# Recognition of a RelE/ParE Family Toxin by a Nanobody

A surface that mixes hydrocarbon with charge poses a double problem: a binder must cover the nonpolar patches without stripping water from polar groups that it cannot pair. The target here, a type II toxin-antitoxin system RelE/ParE family toxin from Alphaproteobacteria, offered such a surface, with aromatic and aliphatic side chains lying among acids and amides on its helices and an adjoining strand.

Target sequence: MGYRFSEQALNDADALYQSSLDQFGPRAAERYFAFMLNAAQFAADHPLASPERTGSSIPLRVRYFGAHLLVYQTVEGGIVIQRIFHQNQDWFDLL

Starting nanobody: EVQLQASGGGLVQAGGSLRLSCAASGSIIMFLYMAWYRQSPGKERELVAKSFTTGTEYADSVKGRFTISNDAAKNTVDLQMNSLKPEDTAVYYCNAFYLGRRGGRLRQEEVWGQGTQVTVSS

Predicted complex (target, then binder):
Amino acid sequence: MGYRFSEQALNDADALYQSSLDQFGPRAAERYFAFMLNAAQFAADHPLASPERTGSSIPLRVRYFGAHLLVYQTVEGGIVIQRIFHQNQDWFDLL
Amino acid sequence: EVQLQASGGGLVQAGGSLRLSCAASGSIIMFLYMAWYRQSPGKERELVAKSFTTGTEYADSVKGRFTISNDAAKNTVDLQMNSLKPEDTAVYYCNAFYLGRRGGRLRQEEVWGQGTQVTVSS
Repeated sequence: MGYRFSEQALNDADALYQSSLDQFGPRAAERYFAFMLNAAQFAADHPLASPERTGSSIPLRVRYFGAHLLVYQTVEGGIVIQRIFHQNQDWFDLL
Repeated sequence: EVQLQASGGGLVQAGGSLRLSCAASGSIIMFLYMAWYRQSPGKERELVAKSFTTGTEYADSVKGRFTISNDAAKNTVDLQMNSLKPEDTAVYYCNAFYLGRRGGRLRQEEVWGQGTQVTVSS
């Protein structure tokens, strides 16, 4: 099963990469991105392992990695990662 | 722009070995996966092996004989092919899905290399 990033998720990932680079340097930023990609692949391989987040008709799921989370939607053949948020954001309200 | 260059094909006798190499060039931050596909005349292109961040996958027909490996320092993915059979004869294509920068922006892209011919004689 595969995964893709939405355009907004790519913008979120880019901001995350730059922040990680600035705070922790290039090796740490690359390791954290690898950690993110492992979480994305896990979600793609087990798309129903995370419970659906409800409160509306939006069919979204989350997968945590480190201090962040992936917001994703299942699709035929895998998942689409819609957003990447820091766990301390009010991310549910930003959806 | 990212390009893939495949090498290592050739003619080999059945039972022999070959090592294919795929070198990536260009602005790459991280691979989502790298893969080898093959296509024989009159057949559809098929996955041979795939290397992604959490593991590897192999076609049933090559399990135990082929090994995919990558070298992040060299931006390469190799396919070690042992115990080759005439039915392994095909054009082999490397493929990658990656995160990189284009125009200063983070992009996810798929890219294919040109094929390299593998011919296994009986």

Residues were numbered sequentially along each chain, without an antibody numbering scheme. All structures and changes in binding came from computational modelling of the interface, and none was measured. A script chose the mutations, and each mutant was built on and compared with the template, the best design up to that point.

## The helical face around target Asp14 and Phe33

The first mutant combined T54V in CDR2 with G104F, R105T and L106T in CDR3. Binder Thr54 had rested against target Asn38 and Gln41, binder Gly104 and Arg105 had grazed target Asp14, and binder Leu106 had covered target Leu10, Ala13, Asp14 and Phe33. Against the template, the set was predicted to make a far poorer binder. No reliable bound arrangement emerged. Shortening the well-surrounded leucine was a plausible cause, though the four changes could not be separated.

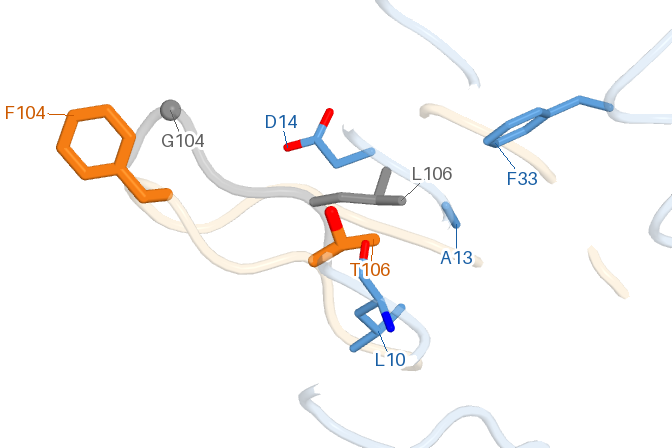
L106T and G104F overlaid on the template's pose near target Leu10, Ala13, Asp14 and Phe33, with old side chains gray, new ones orange and target residues blue. Here and below, any dashes link polar atoms that lie close in one sampled model; the text counts only contacts that most of the models share.

I29S altered a CDR1 isoleucine that lay against the rings of target Tyr17 and Phe33. According to the structural model, it decreased binding. The serine kept no persistent contact with the target, probably because it was too short and polar to cover the aromatic pair.

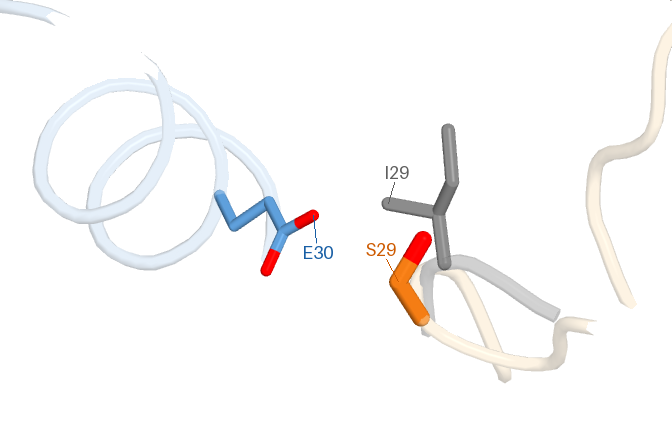
I29S near target Glu30, with the template overlaid on the mutant's pose.

R101D reversed the charge of a CDR3 arginine that formed a salt bridge with target Asp14. As a variant of the template, it was a much weaker binder in the prediction. Its placement became uncertain, consistent with repulsion between two carboxylates where opposite charges had been paired.

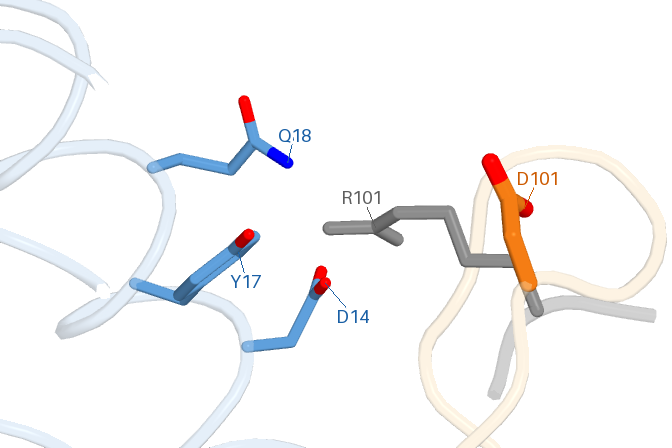
R101D beside target Asp14, Tyr17 and Gln18.

F52W, T54N, F97S and L106Q were examined together. Binder Phe52 and Thr54 had both met target Gln41, binder Phe97 had brushed target Tyr3, and binder Leu106 had occupied the patch around target Ala13. Predicted binding was greatly diminished, and the model settled on no dependable complex. A polar amide may have suited the leucine's site poorly, but the other mutations could also have contributed.

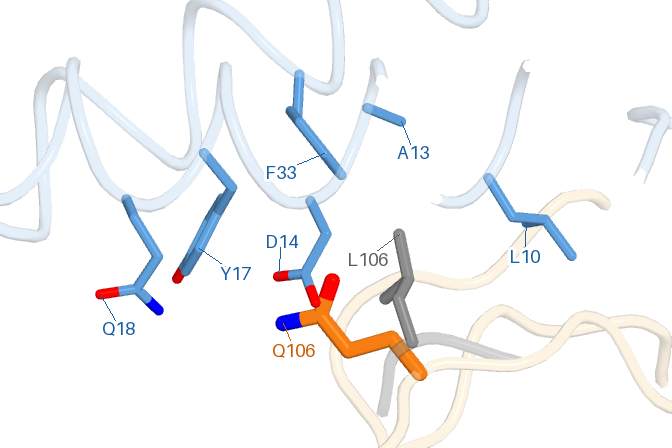
L106Q overlaid on the template's pose among target Leu10, Ala13, Asp14 and Phe33.

L106K changed only that leucine, between target Leu10, Ala13, Asp14 and Phe33. It was predicted to leave the nanobody a far poorer binder than the template, without a well-defined docking position. Although target Asp14 offered an opposite charge, the cost of drawing an ammonium group into largely nonpolar surroundings probably outweighed any attraction.

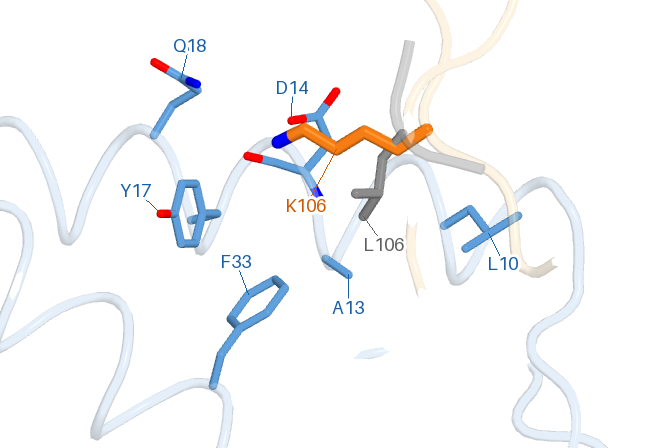
L106K overlaid on the template's pose near target Leu10, Ala13, Asp14 and Phe33.

The next mutant carried I29S, L99R, R101Y and R105Q. Binder Ile29 and Leu99 had shared target Phe33, while binder Arg101 had paired with target Asp14 and binder Arg105 had skimmed target Asn11 and Asp14. According to the model, binding decreased sharply, and the complex could not be placed with confidence. Two hydrophobic partners of target Phe33 had turned polar at once, a likely burden that said little about the other two mutations.

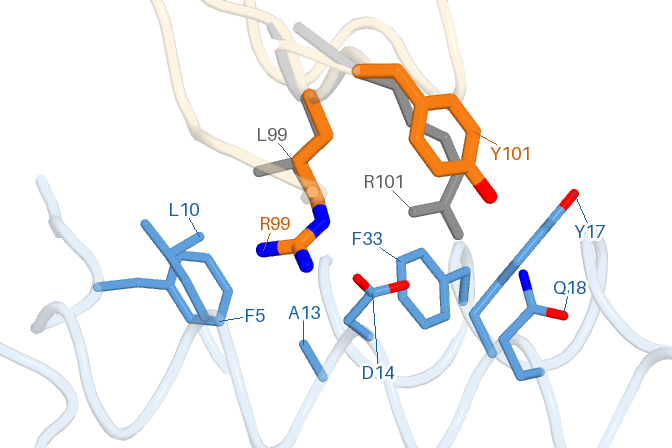
L99R and R101Y overlaid on the template's pose near target Phe5, Asp14, Tyr17 and Phe33.

R101Y alone replaced the arginine paired with target Asp14. This variant was computed to be a stronger binder and became the template. The tyrosine hydrogen-bonded to target Asp14 and Gln18 and lay against target Asp14 and Tyr17, although binder Leu106 lost touch with target Leu10. A ring that added packing while still serving the polar groups apparently more than repaid the lost salt bridge.

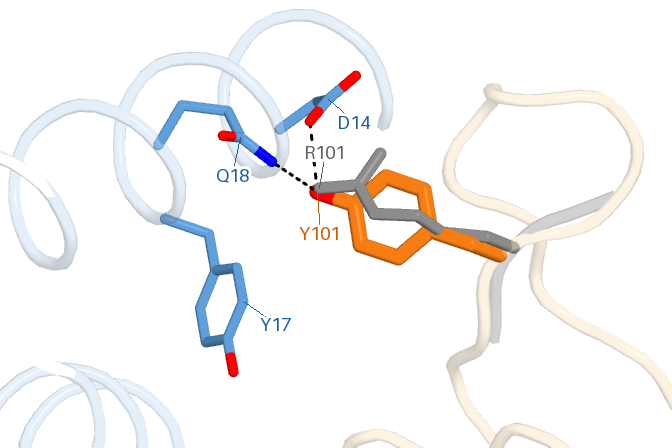
R101Y with target Asp14, Tyr17 and Gln18.

## The amino terminus and the helix bearing target Gln41

Y33M in CDR1 and F52K in CDR2 were examined as a pair. Binder Tyr33 had made no lasting contact, and binder Phe52 had leaned on target Gln41. Modelled binding was enhanced, and both mutations were carried forward. Binder Met33 reached target Met1, while binder Lys52 kept the contact with target Gln41 and added a salt bridge to target Asp45. Nearby, binder Thr53 switched its hydrogen bond from target Asn38 to the backbone of target Leu37. The new charge pair was an attractive explanation, though neither mutation had been isolated.

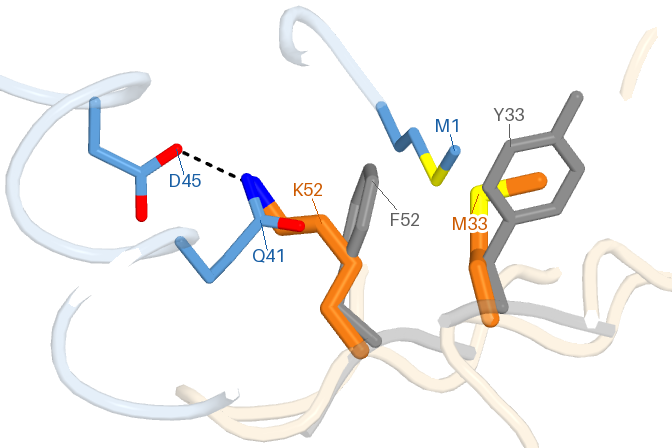
F52K and Y33M with target Met1, Gln41 and Asp45.

T53Q and Q108G altered two hydrogen-bonding residues: binder Thr53 engaged the backbone of target Leu37, and binder Gln108 the backbone of target Tyr3 and Phe5. Against the template, they were predicted to give a far poorer binder, for which no trustworthy pose was found. Glycine may have released CDR3 from the target's strand, although the longer side chain at binder position 53 could also have interfered.

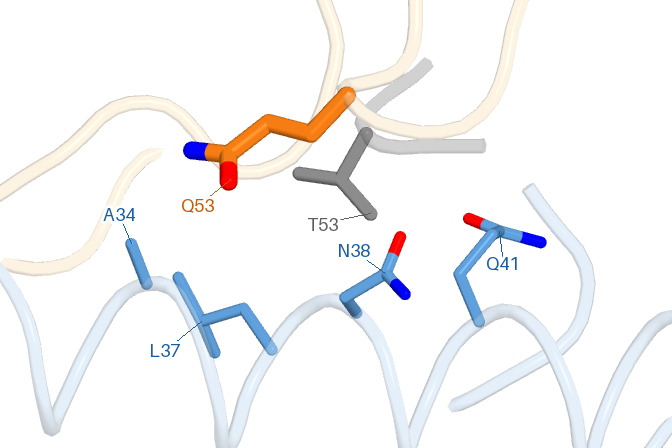
T53Q overlaid on the template's pose near target Ala34, Leu37, Asn38 and Gln41.

## The aromatic patch and its neighbours

I29R replaced the isoleucine lying on target Tyr17 and Phe33. According to the model, binding was essentially unaffected, and the template stayed. The arginine covered both rings and hydrogen-bonded to target Tyr17, while binder Leu106 lost contact with target Phe33. Unlike serine, arginine has a long hydrocarbon stem that could probably stand in for isoleucine.

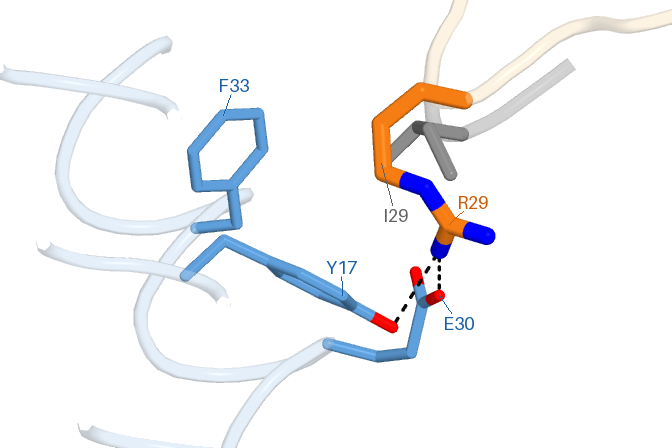
I29R near target Tyr17, Glu30 and Phe33.

I29L, L32M, T53Y and Y101W spanned all three CDRs. Binder Ile29 had touched target Tyr17 and Phe33, and binder Leu32 target Met1, Tyr3 and Leu37. Binder Thr53 had hydrogen-bonded to target Leu37, and binder Tyr101 to target Asp14 and Gln18. The mutant was a stronger predicted binder and became the template.

Binder Leu29 kept both aromatic contacts, and binder Met32 additionally reached target Phe5. Binder Tyr53 spread across target Ala34, Leu37 and Asn38, with a backbone hydrogen bond to the last. Binder Trp101 gave up the tyrosine's hydrogen bonds and lay against target Tyr17. Broader nonpolar coverage plausibly explained the gain, but no single mutation could be credited.

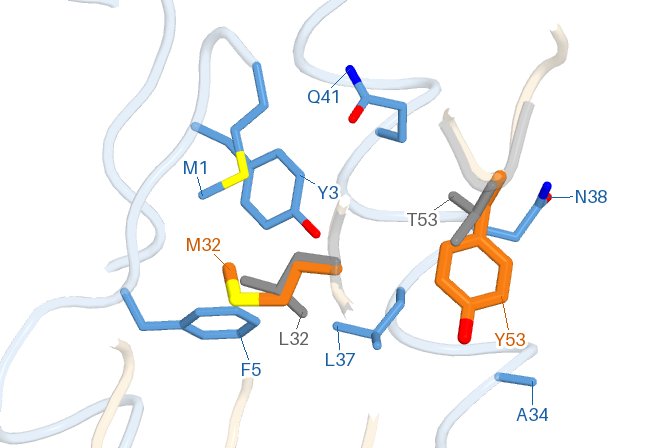
L32M and T53Y with target Met1, Tyr3, Phe5, Ala34, Leu37 and Asn38.

## The flanks at target Asp45 and Phe5

T54I and G104D were examined next. Binder Thr54 now touched target Gln41 and Phe42 and hydrogen-bonded to target Asp45, while binder Gly104 only skirted target Asp14. Computed binding was diminished. The isoleucine met target Asn38, Gln41 and Phe42 but had no hydroxyl for the acid, and binder Tyr53 lost its backbone hydrogen bond. These losses, or the new carboxylate near target Asp14, could have accounted for the decline.

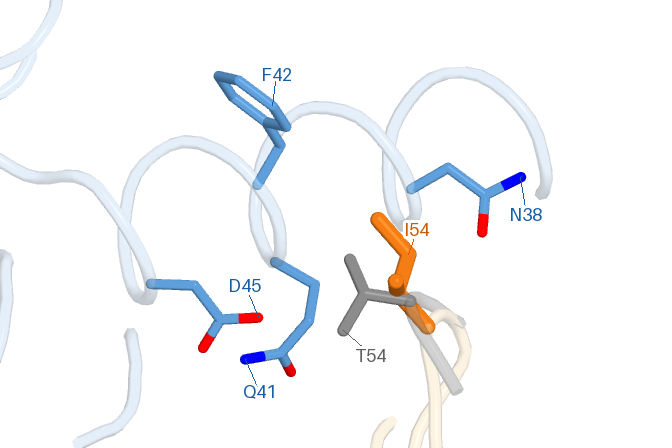
T54I among target Asn38, Gln41, Phe42 and Asp45.

K52R and Q108Y changed the lysine paired with target Asp45 and the glutamine that touched target Arg4, Phe5 and Leu10 while hydrogen-bonding to the strand's backbone. They were predicted to make a much poorer binder than the template. The arginine kept the charge but lost the salt bridge, the tyrosine retained only target Leu10, and both binder Met32 and Met33 left target Met1. Each flank seemed to depend on precise polar geometry.

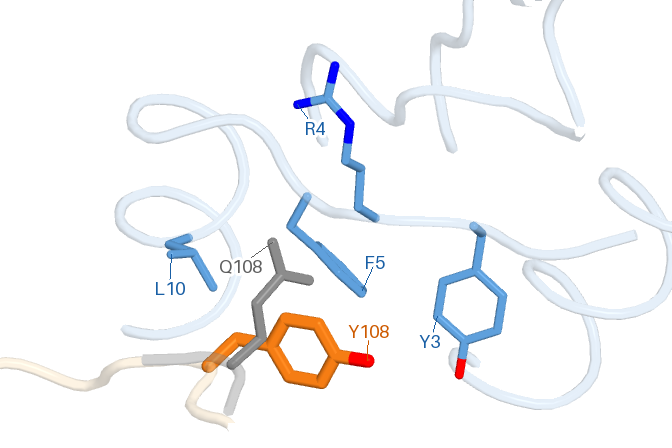
Q108Y beside target Tyr3, Arg4, Phe5 and Leu10.

## The nonpolar surface around target Leu37

One mutant joined M32Q, F97A, L99M and L106I. Binder Met32 had covered target Met1, Tyr3, Phe5 and Leu37, and binder Phe97 had touched target Met1. Binder Leu99 had met target Phe33 and Leu37, and binder Leu106 target Ala13 and Asp14. According to the model, binding fell steeply. Binder Met99 extended to target Phe5 and Leu10, and binder Ile106 shifted toward target Tyr17 and Phe33. However, binder Gln32 held only target Tyr3, and binder Ala97 made no stable contact. Uncovering target Met1 may have outweighed the added packing.

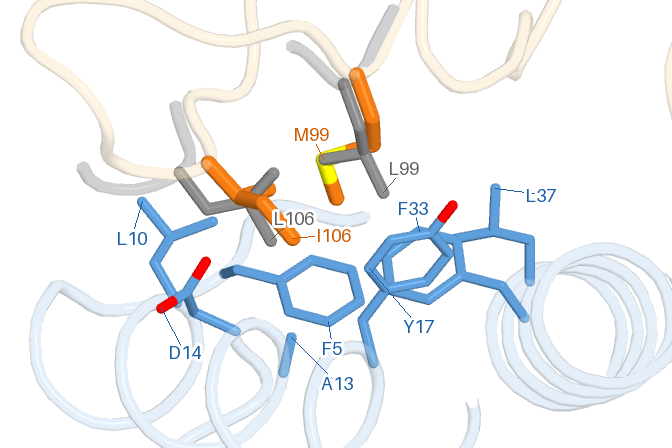
L99M and L106I among target Phe5, Leu10, Ala13, Asp14, Tyr17, Phe33 and Leu37.

L29N, F31Y, Y53V and R105N also came together. Binder Leu29 had lain on target Tyr17 and Phe33, binder Phe31 had grazed target Leu37, binder Tyr53 had spanned target Ala34 to Asn38, and binder Arg105 had paired with target Glu7. This variant was a weaker binder in the prediction. Binder Asn29 left the rings, binder Tyr31 remained marginal, and binder Val53 touched only target Asn38 and Gln41. The salt bridges from binder positions 105 and 107 to target Glu7 both vanished, so lost packing and lost charge pairing were each plausible causes.

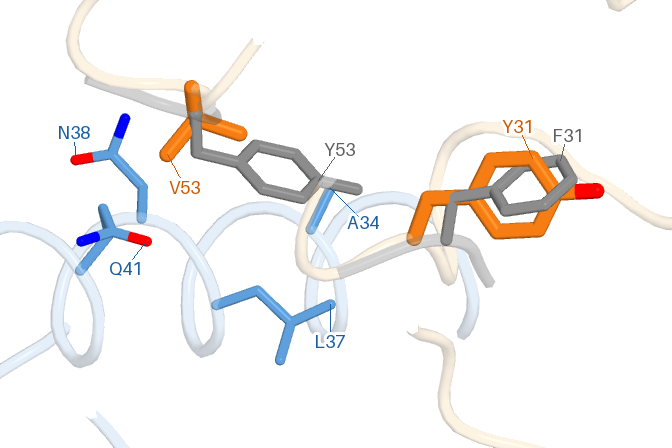
Y53V and F31Y near target Ala34, Leu37, Asn38 and Gln41.

The reversion M33Y was examined at a position that touched target Met1. Predicted binding was practically unaffected, and the methionine was kept. The tyrosine found no steady partner, and binder Met32 also slipped off target Met1. These contacts therefore seemed dispensable, which pointed to F52K as the likelier source of the earlier paired gain, although the background had since changed.

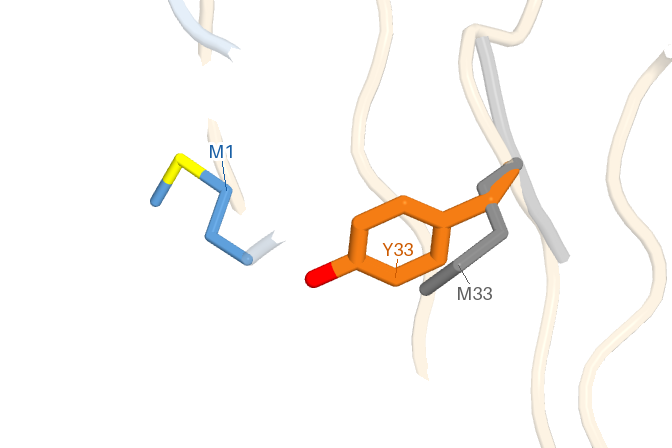
M33Y beside target Met1.

M32I, Y53I, T54V and W101R replaced the methionine reaching target Phe5, the tyrosine over target Ala34, the threonine bonded to target Asp45 and the tryptophan against target Tyr17. Against the template, they were predicted to yield a far poorer binder. Binder Arg101 restored the salt bridge to target Asp14, but binder Ile32 kept only target Tyr3, binder Ile53 only target Leu37 and Asn38, and binder Val54 only target Asn38. The three β-branched replacements apparently lacked the reach or the hydroxyl of their predecessors.

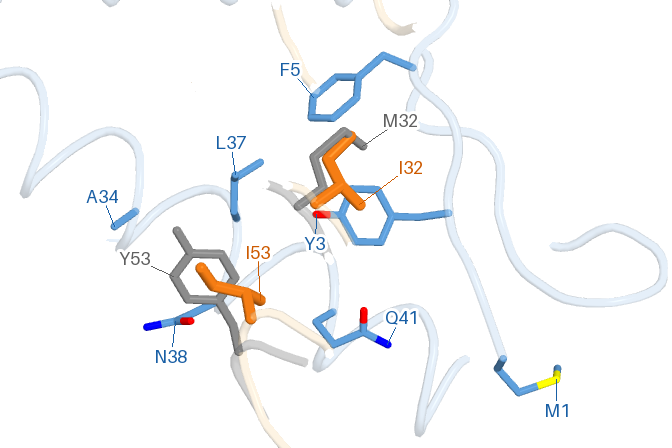
Y53I and M32I near target Met1, Tyr3, Phe5, Ala34, Leu37 and Asn38.

## The interface as a whole

The best design differed from the start by I29L, L32M, Y33M, F52K, T53Y and R101W. It was predicted to bind far better, through a confidently modelled interface.

Final nanobody: EVQLQASGGGLVQAGGSLRLSCAASGSILMFMMMAWYRQSPGKERELVAKSKYTGTEYADSVKGRFTISNDAAKNTVDLQMNSLKPEDTAVYYCNAFYLGWRGGRLRQEEVWGQGTQVTVSS

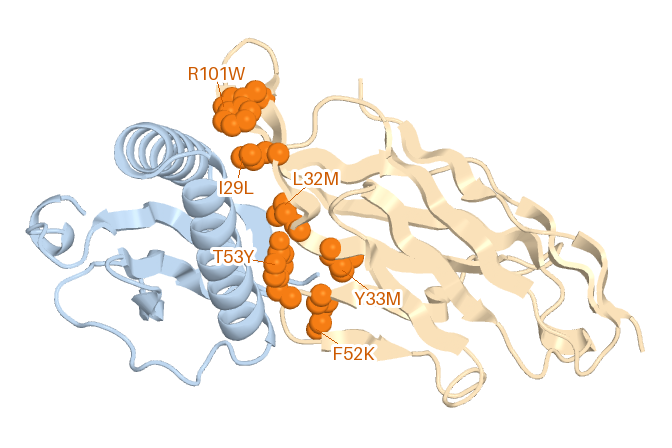
The final complex, with the target pale blue, the binder pale orange and side chains that differ from the start as orange spheres.

The predictions favored broad nonpolar coverage of target Phe5, Tyr17, Phe33 and Leu37. Binder position 29 needed a substantial hydrocarbon portion, position 101 did well with an aromatic ring, and leucine was best retained at 106, with Met30 and Leu99 completing the cover. Methionine at binder position 32 and tyrosine at 53 were favored as part of a group, whereas position 33 tolerated either residue.

Around this centre, the favored designs held specific polar partners: binder Lys52 and Thr54 for target Asp45, binder Arg105 and Arg107 for target Glu7, and binder Gln108 for the strand's backbone. Evidence for these came from contacts and combined mutations. Single mutants argued most clearly against a small polar residue at binder position 29, a lysine at 106, and an acid at 101 facing target Asp14.